The target was a DUF7674 domain-containing protein from Gemmatimonadota, possibly a single domain of it.

Target sequence: MSSFLESTLLSSCPDLRESWQAHRRSFGPGEEPDDQMLLDAVRRHVLGLLAAGRAAEFSRFARALERLIGEADPILYDLLREGLLRPLARDVREAGVEPSCVAPYLGARTSLAWPKEP

Starting nanobody, numbered sequentially along the chain: QVQLVESGGGLVQAGGSLRLSCAASGRTSVLKAYGWFRQAPGKERESVAAIKTSDGSTHYADSVKGRFTISRDNSKNTVYLQMNSLKPEDTAVYYCAASLFDDAGDAFWMHYWGQGTQVTVSS

All structures and effects on binding described here came from a prediction model, not from laboratory measurements.

## Variant 1: L100V and D103G

Given L100V and D103G, the variant was expected to fall short of the starting design in binding the target. In the binder's CDR3 loop, Leu100 had packed against target Leu47, while Asp103 grazed target Arg44. Both replacements shortened the side chain, but the model could not place the variant reliably, and neither could be blamed alone. Both were dropped.

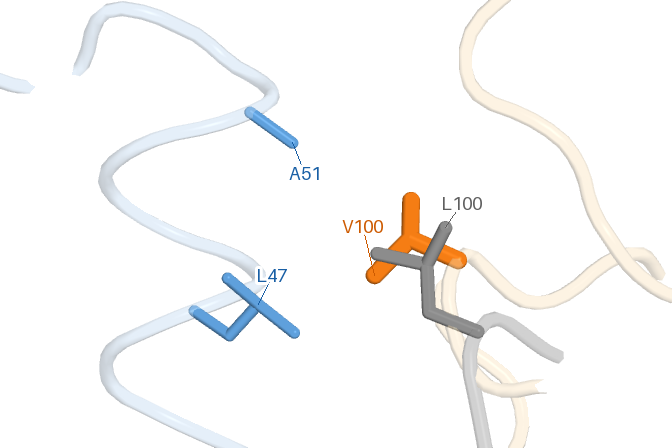
L100V near target Leu47 and Ala51, with the old side chain in gray, the new one in orange and target residues in blue. Throughout, dashed lines are the polar contacts of just the one model drawn; some don't hold up in repeat predictions, and the text doesn't count them.

## Variant 2: F101I

With F101I, the prediction was much better binding than the starting design. Phe101 in CDR3 had rested on target Arg43, Arg44 and Leu47, whereas isoleucine touched only Arg44. Reduced contact does not explain a gain, though a compact, branched side chain may have suited the loop better. F101I was kept.

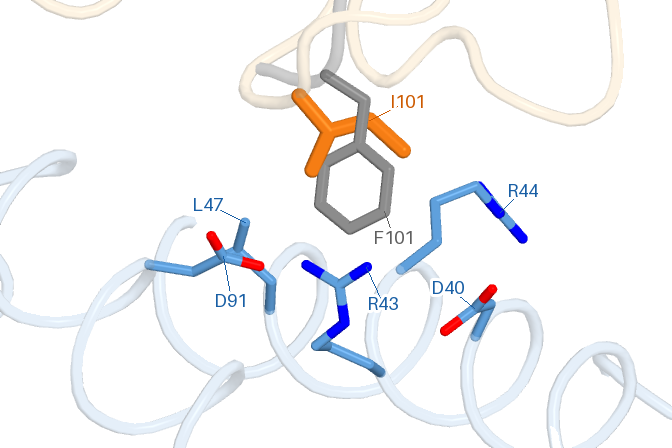
F101I near target Arg43, Arg44 and Leu47.

## Variant 3: R27Y

According to the model, R27Y likely weakened binding greatly relative to the best design so far. Arg27 in CDR1 had hydrogen-bonded to the backbone of target Ala95 and Gly96, where a helix gives way to a loop. Arginine suits the exposed carbonyls at a helix end, and tyrosine probably could not replace it. No dependable pose emerged, and Arg27 stayed.

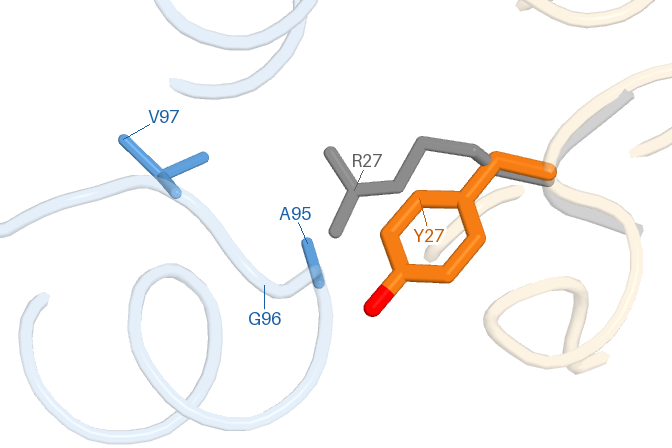
R27Y near target Ala95, Gly96 and Val97.

## Variant 4: V30W and K32Y

Carrying V30W and K32Y in CDR1, the variant was expected to fall far short of the best design so far. Val30 had packed on target Ala95, and Lys32 had formed a salt bridge with target Glu94. The variant's placement was uncertain, so added bulk, lost charge or both could have been responsible. Neither mutation was kept.

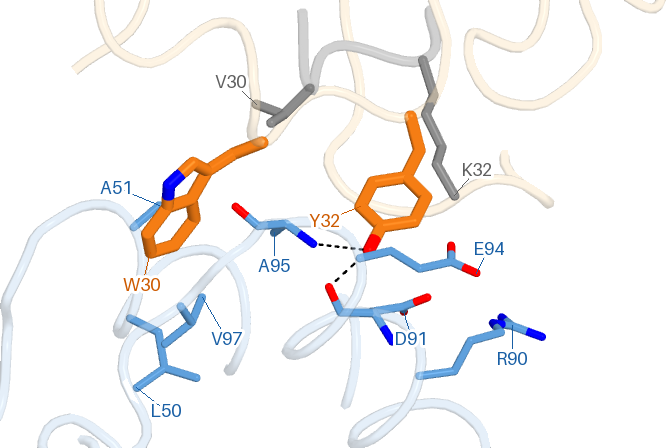
V30W and K32Y near target Asp91, Glu94 and Ala95.

## Variant 5: A104Y

For A104Y, the prediction was better binding. Ala104 in CDR3 had made no lasting contact, but tyrosine packed against target Met37 and Asp40 and hydrogen-bonded to Asp40. A ring bearing a hydroxyl plausibly suited this mixed nonpolar and acidic patch. Binder Asp103 also gained a salt bridge with target Arg43, and binder Trp109 reached Met37. A104Y was carried forward.

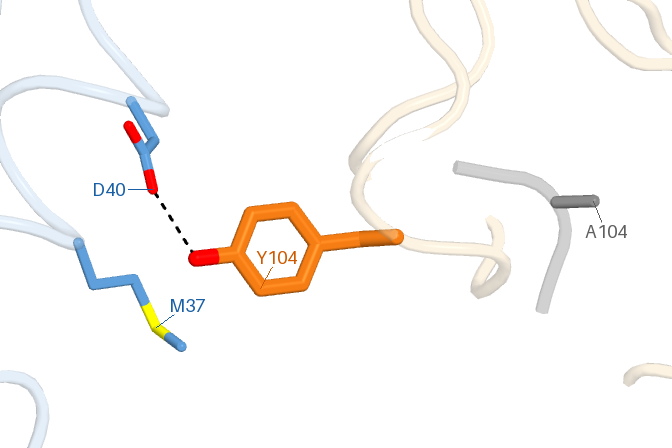
A104Y near target Met37 and Asp40, with the old binder laid onto the new pose.

## Variant 6: D103Q

The model indicated that D103Q likely diminished binding sharply. Glutamine only brushed target Asp40 and Arg43, losing the salt bridge that binder Asp103 had made with Arg43. Neighboring Tyr104 also lost its hold on target Met37 and Asp40, suggesting that the charge pair had helped position this stretch of CDR3. Asp103 was retained.

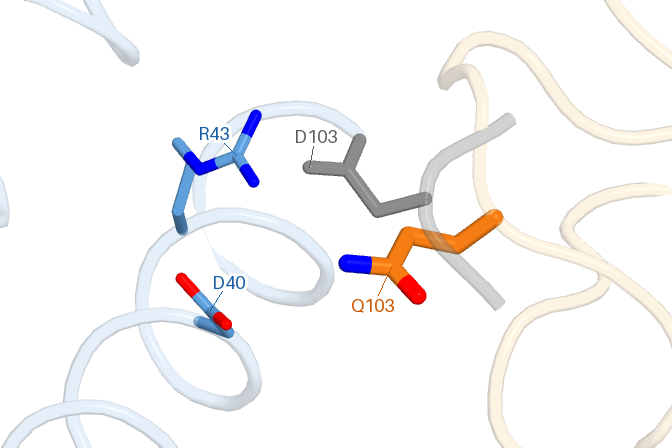
D103Q near target Asp40 and Arg43.

## Variant 7: A33I and K52Y

Given A33I in CDR1 and K52Y in CDR2, the variant was expected to surpass the best design so far in binding. Neither position touched the target consistently, before or after, so contacts did not explain the gain. An effect on the binder's own loop packing was possible, but could not be assigned to either mutation. Both were kept.

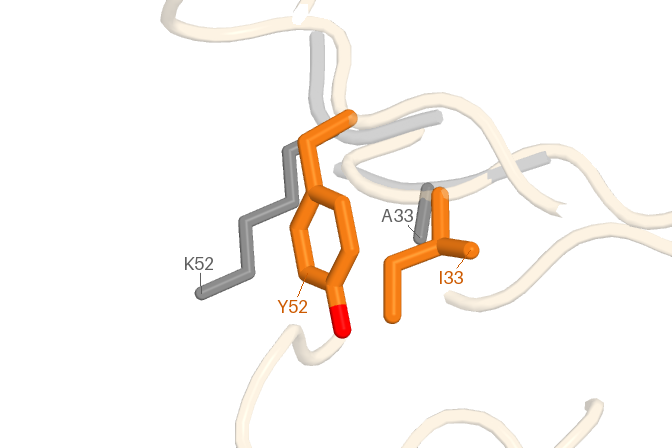
A33I and K52Y, with no target residue close enough to be drawn.

## Variant 8: I101L and D103E

With I101L and D103E, binding came out worse in the prediction. Leucine kept the CDR3 contact with target Arg44 and added Leu47 and Asp91. Glutamate kept the salt bridge with target Arg43 and added one with Arg90, while remaining, like aspartate, near the similarly charged Asp40. These richer contacts did not account for the decline, and both mutations were discarded.

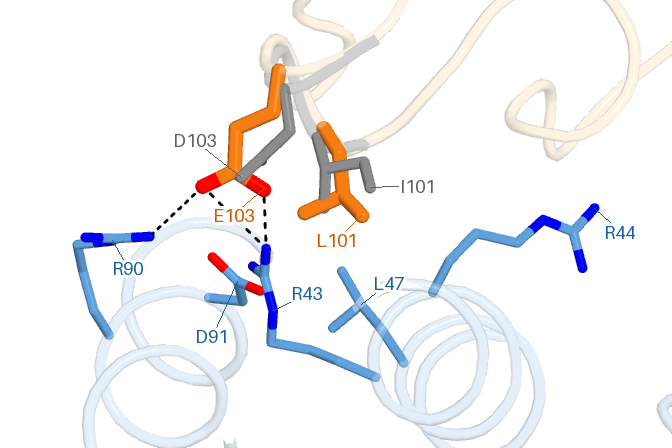
I101L and D103E near target Arg43, Arg44, Leu47, Arg90 and Asp91.

## Variant 9: D106Q

By the model's account, D106Q likely reduced binding substantially. Both side chains at this CDR3 position merely grazed target His23, but contacts shifted elsewhere. Binder Asp103 lost its salt bridge with target Arg43 and moved away from Asp40, Lys32 stopped packing on target Glu94, and Ile101 gained target Leu47 and Asp91. Asp106 may therefore have supported the loop's shape, and it stayed.

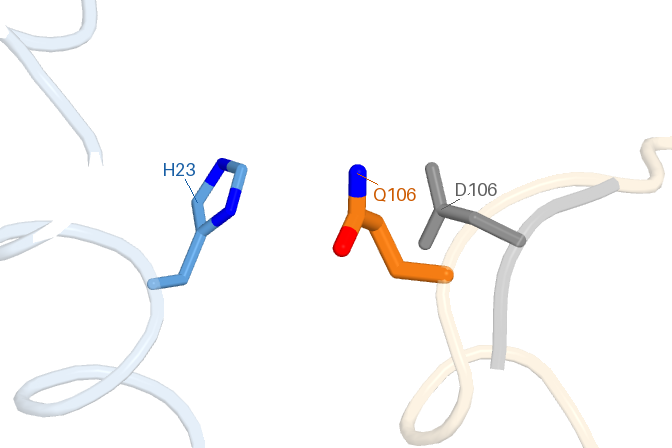
D106Q near target His23.

## Variant 10: V30D and F108M

With V30D and F108M, the variant was expected to bind far less well than the best design so far. Val30 had touched target Ala95, while Phe108 in CDR3 lay against target Leu16, Ser19, Trp20, His23 and Ala41. Flexible methionine might have filled that pocket poorly, or the new charge might have been unwelcome beside Ala95. No trustworthy pose resulted, and both mutations were dropped.

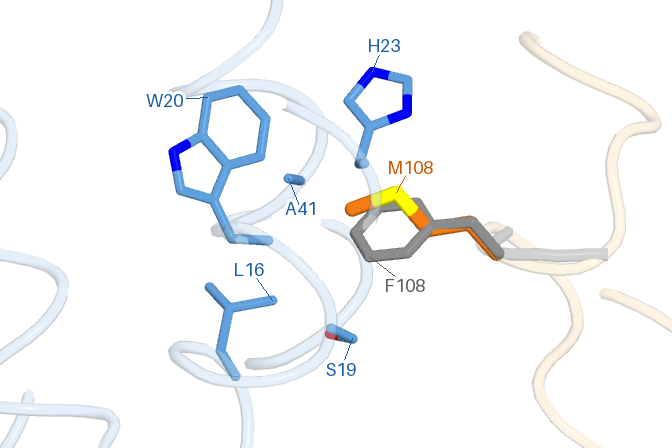
F108M near target Leu16, Ser19, Trp20, His23 and Ala41.

## Variant 11: L100I and Y104Q

For L100I with Y104Q, the forecast was much worse binding. The pair altered the leucine lying on target Leu47 and removed the ring that had engaged target Met37 and Asp40. Since Tyr104 had helped earlier, its loss probably contributed, although the mutations were not separated and the pose was unreliable. Neither was retained.

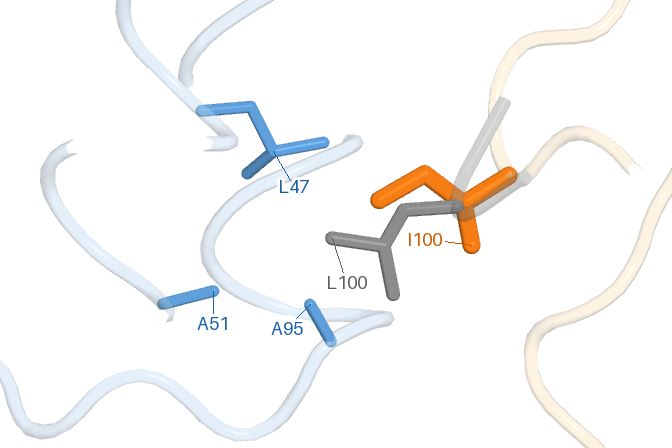
L100I near target Leu47, Ala51 and Ala95.

## Variant 12: H111Y

From the model's output, H111Y likely impaired binding severely. His111 in CDR3 had packed on target Arg44 and hydrogen-bonded to its backbone, whereas tyrosine lay against target Gly48. Binder Met110 also lost its backbone hydrogen bond to Arg44, and Lys32 its packing on Glu94. The longer side chain apparently could not keep histidine's geometry, so His111 remained.

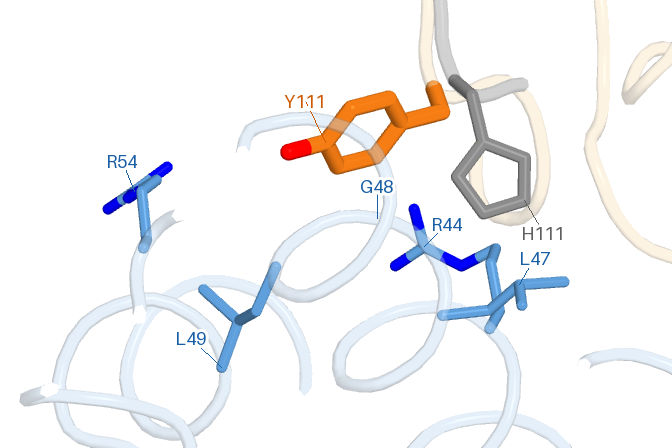
H111Y near target Arg44, Leu47 and Gly48.

## Variant 13: L100A and Y112F

Given L100A and Y112F, the variant was expected to trail the best design so far by a wide margin. Alanine shortened the side chain facing target Leu47, and phenylalanine removed the hydroxyl from a CDR3 residue that had only skimmed target Ala51. The model settled on no reliable arrangement, leaving the cause unresolved. Both were set aside.

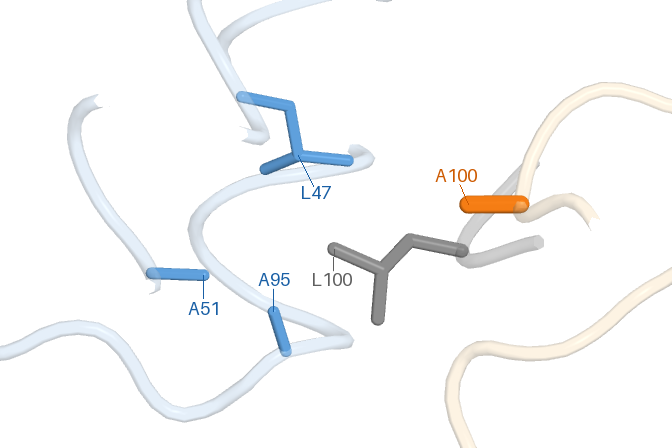
L100A near target Leu47, Ala51 and Ala95.

## Variant 14: L100F

With L100F alone, the prediction was much weaker binding. Phenylalanine still packed on target Leu47 and also reached Ala51, but binder Lys32 no longer packed on target Glu94. The ring may have nudged the binder out of its preferred position. Leu100 was kept.

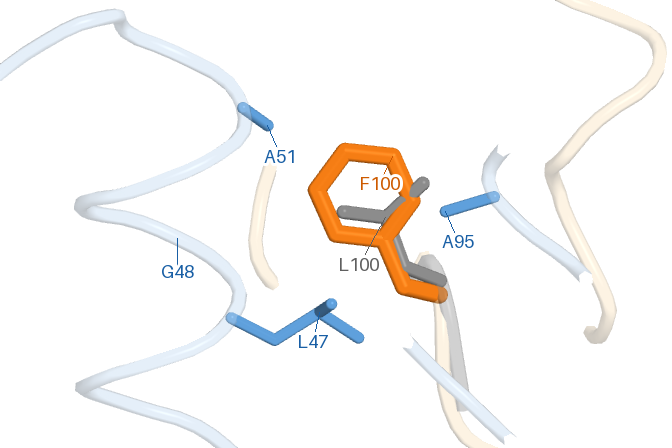
L100F near target Leu47, Gly48, Ala51 and Ala95.

## Variant 15: L100P

The model suggested that L100P likely cut binding drastically, and it gave no credible pose. Proline lacks leucine's reach toward target Leu47 and also restricts the backbone, so it may have distorted the start of CDR3. The mutation was dropped.

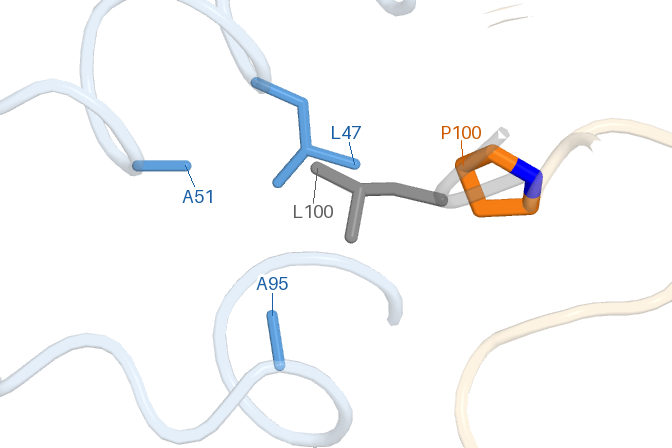
L100P near target Leu47, Ala51 and Ala95.

## Variant 16: V30G and G105I

Carrying V30G and G105I, the variant was expected to bind better than the best design so far. Glycine in CDR1 gave up valine's packing on target Ala95 and only brushed Glu94 and Ala95. Position 105 in CDR3 made no persistent contact either way. The contacts did not explain the gain, which may have come from altered flexibility in either loop. Both were carried forward.

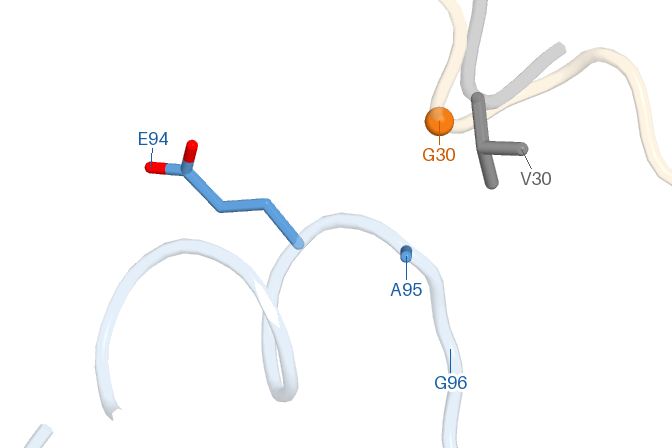
V30G near target Glu94, Ala95 and Gly96.

## Variant 17: L100G

For L100G, the prediction was worse binding. Glycine made only glancing contact with target Leu47 and Asp91. Binder His111 now packed on Leu47, perhaps partly compensating, while Lys32 lost its packing on Glu94. With larger and smaller replacements both faring poorly, leucine's particular shape seemed to matter, and it stayed.

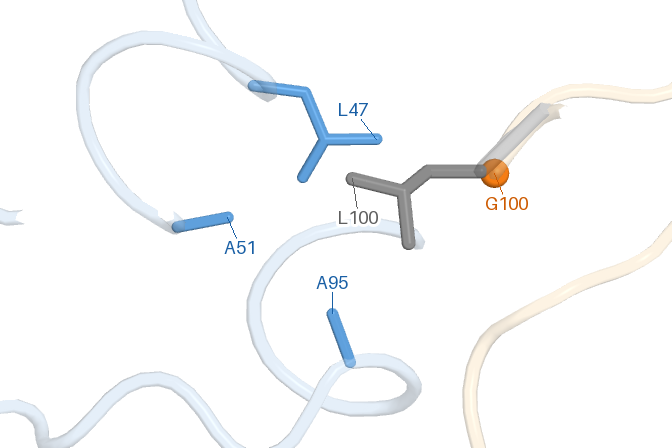
L100G near target Leu47, Ala51 and Ala95.

## The final design

The best design overall combined V30G, A33I, K52Y, F101I, A104Y and G105I. It was predicted to bind far better than the starting design, with a confidently modelled interface.

Final sequence: QVQLVESGGGLVQAGGSLRLSCAASGRTSGLKIYGWFRQAPGKERESVAAIYTSDGSTHYADSVKGRFTISRDNSKNTVYLQMNSLKPEDTAVYYCAASLIDDYIDAFWMHYWGQGTQVTVSS

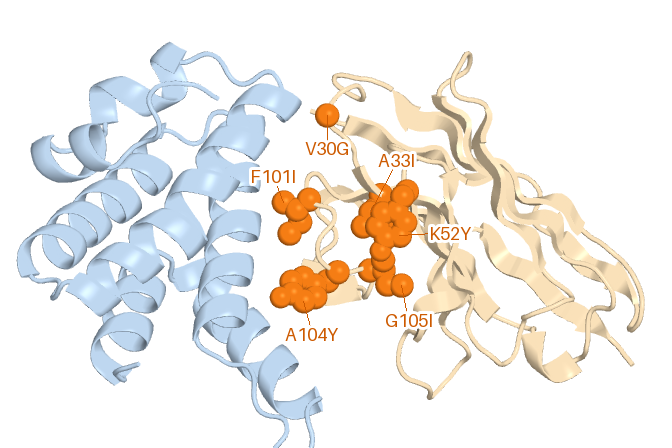
The whole final complex, with the target in pale blue, the binder in pale orange and side chains that differ from the start as orange spheres.

## What the target wanted

The predictions favored a CDR3 gathered around target Arg44. Binder Ile101, Trp109 and His111 packed against it, and the backbone of residues 108 to 110 hydrogen-bonded to it. Position 101 did best with compact isoleucine, and position 111 preferred histidine to tyrosine.

Around that center, the modelled interface favored leucine at binder position 100 against target Leu47, aspartate at 103 paired with Arg43, and tyrosine at 104 against Met37 and Asp40. Aromatic Phe108 occupied the pocket by target Trp20 and His23, although it was never changed alone. In CDR1, Arg27 supplied hydrogen bonds to the backbone of target Ala95 and Gly96, and positive Lys32 paired with Asp91 and Glu94.

The predictions argued against replacing Leu100, swapping Asp103 or Asp106 for neutral glutamine, and putting aromatic rings at the CDR1 contact positions tried. Extra contacts alone were a poor guide: some variants that added them were predicted to bind worse, while some gains came with mutations that hardly touched the target.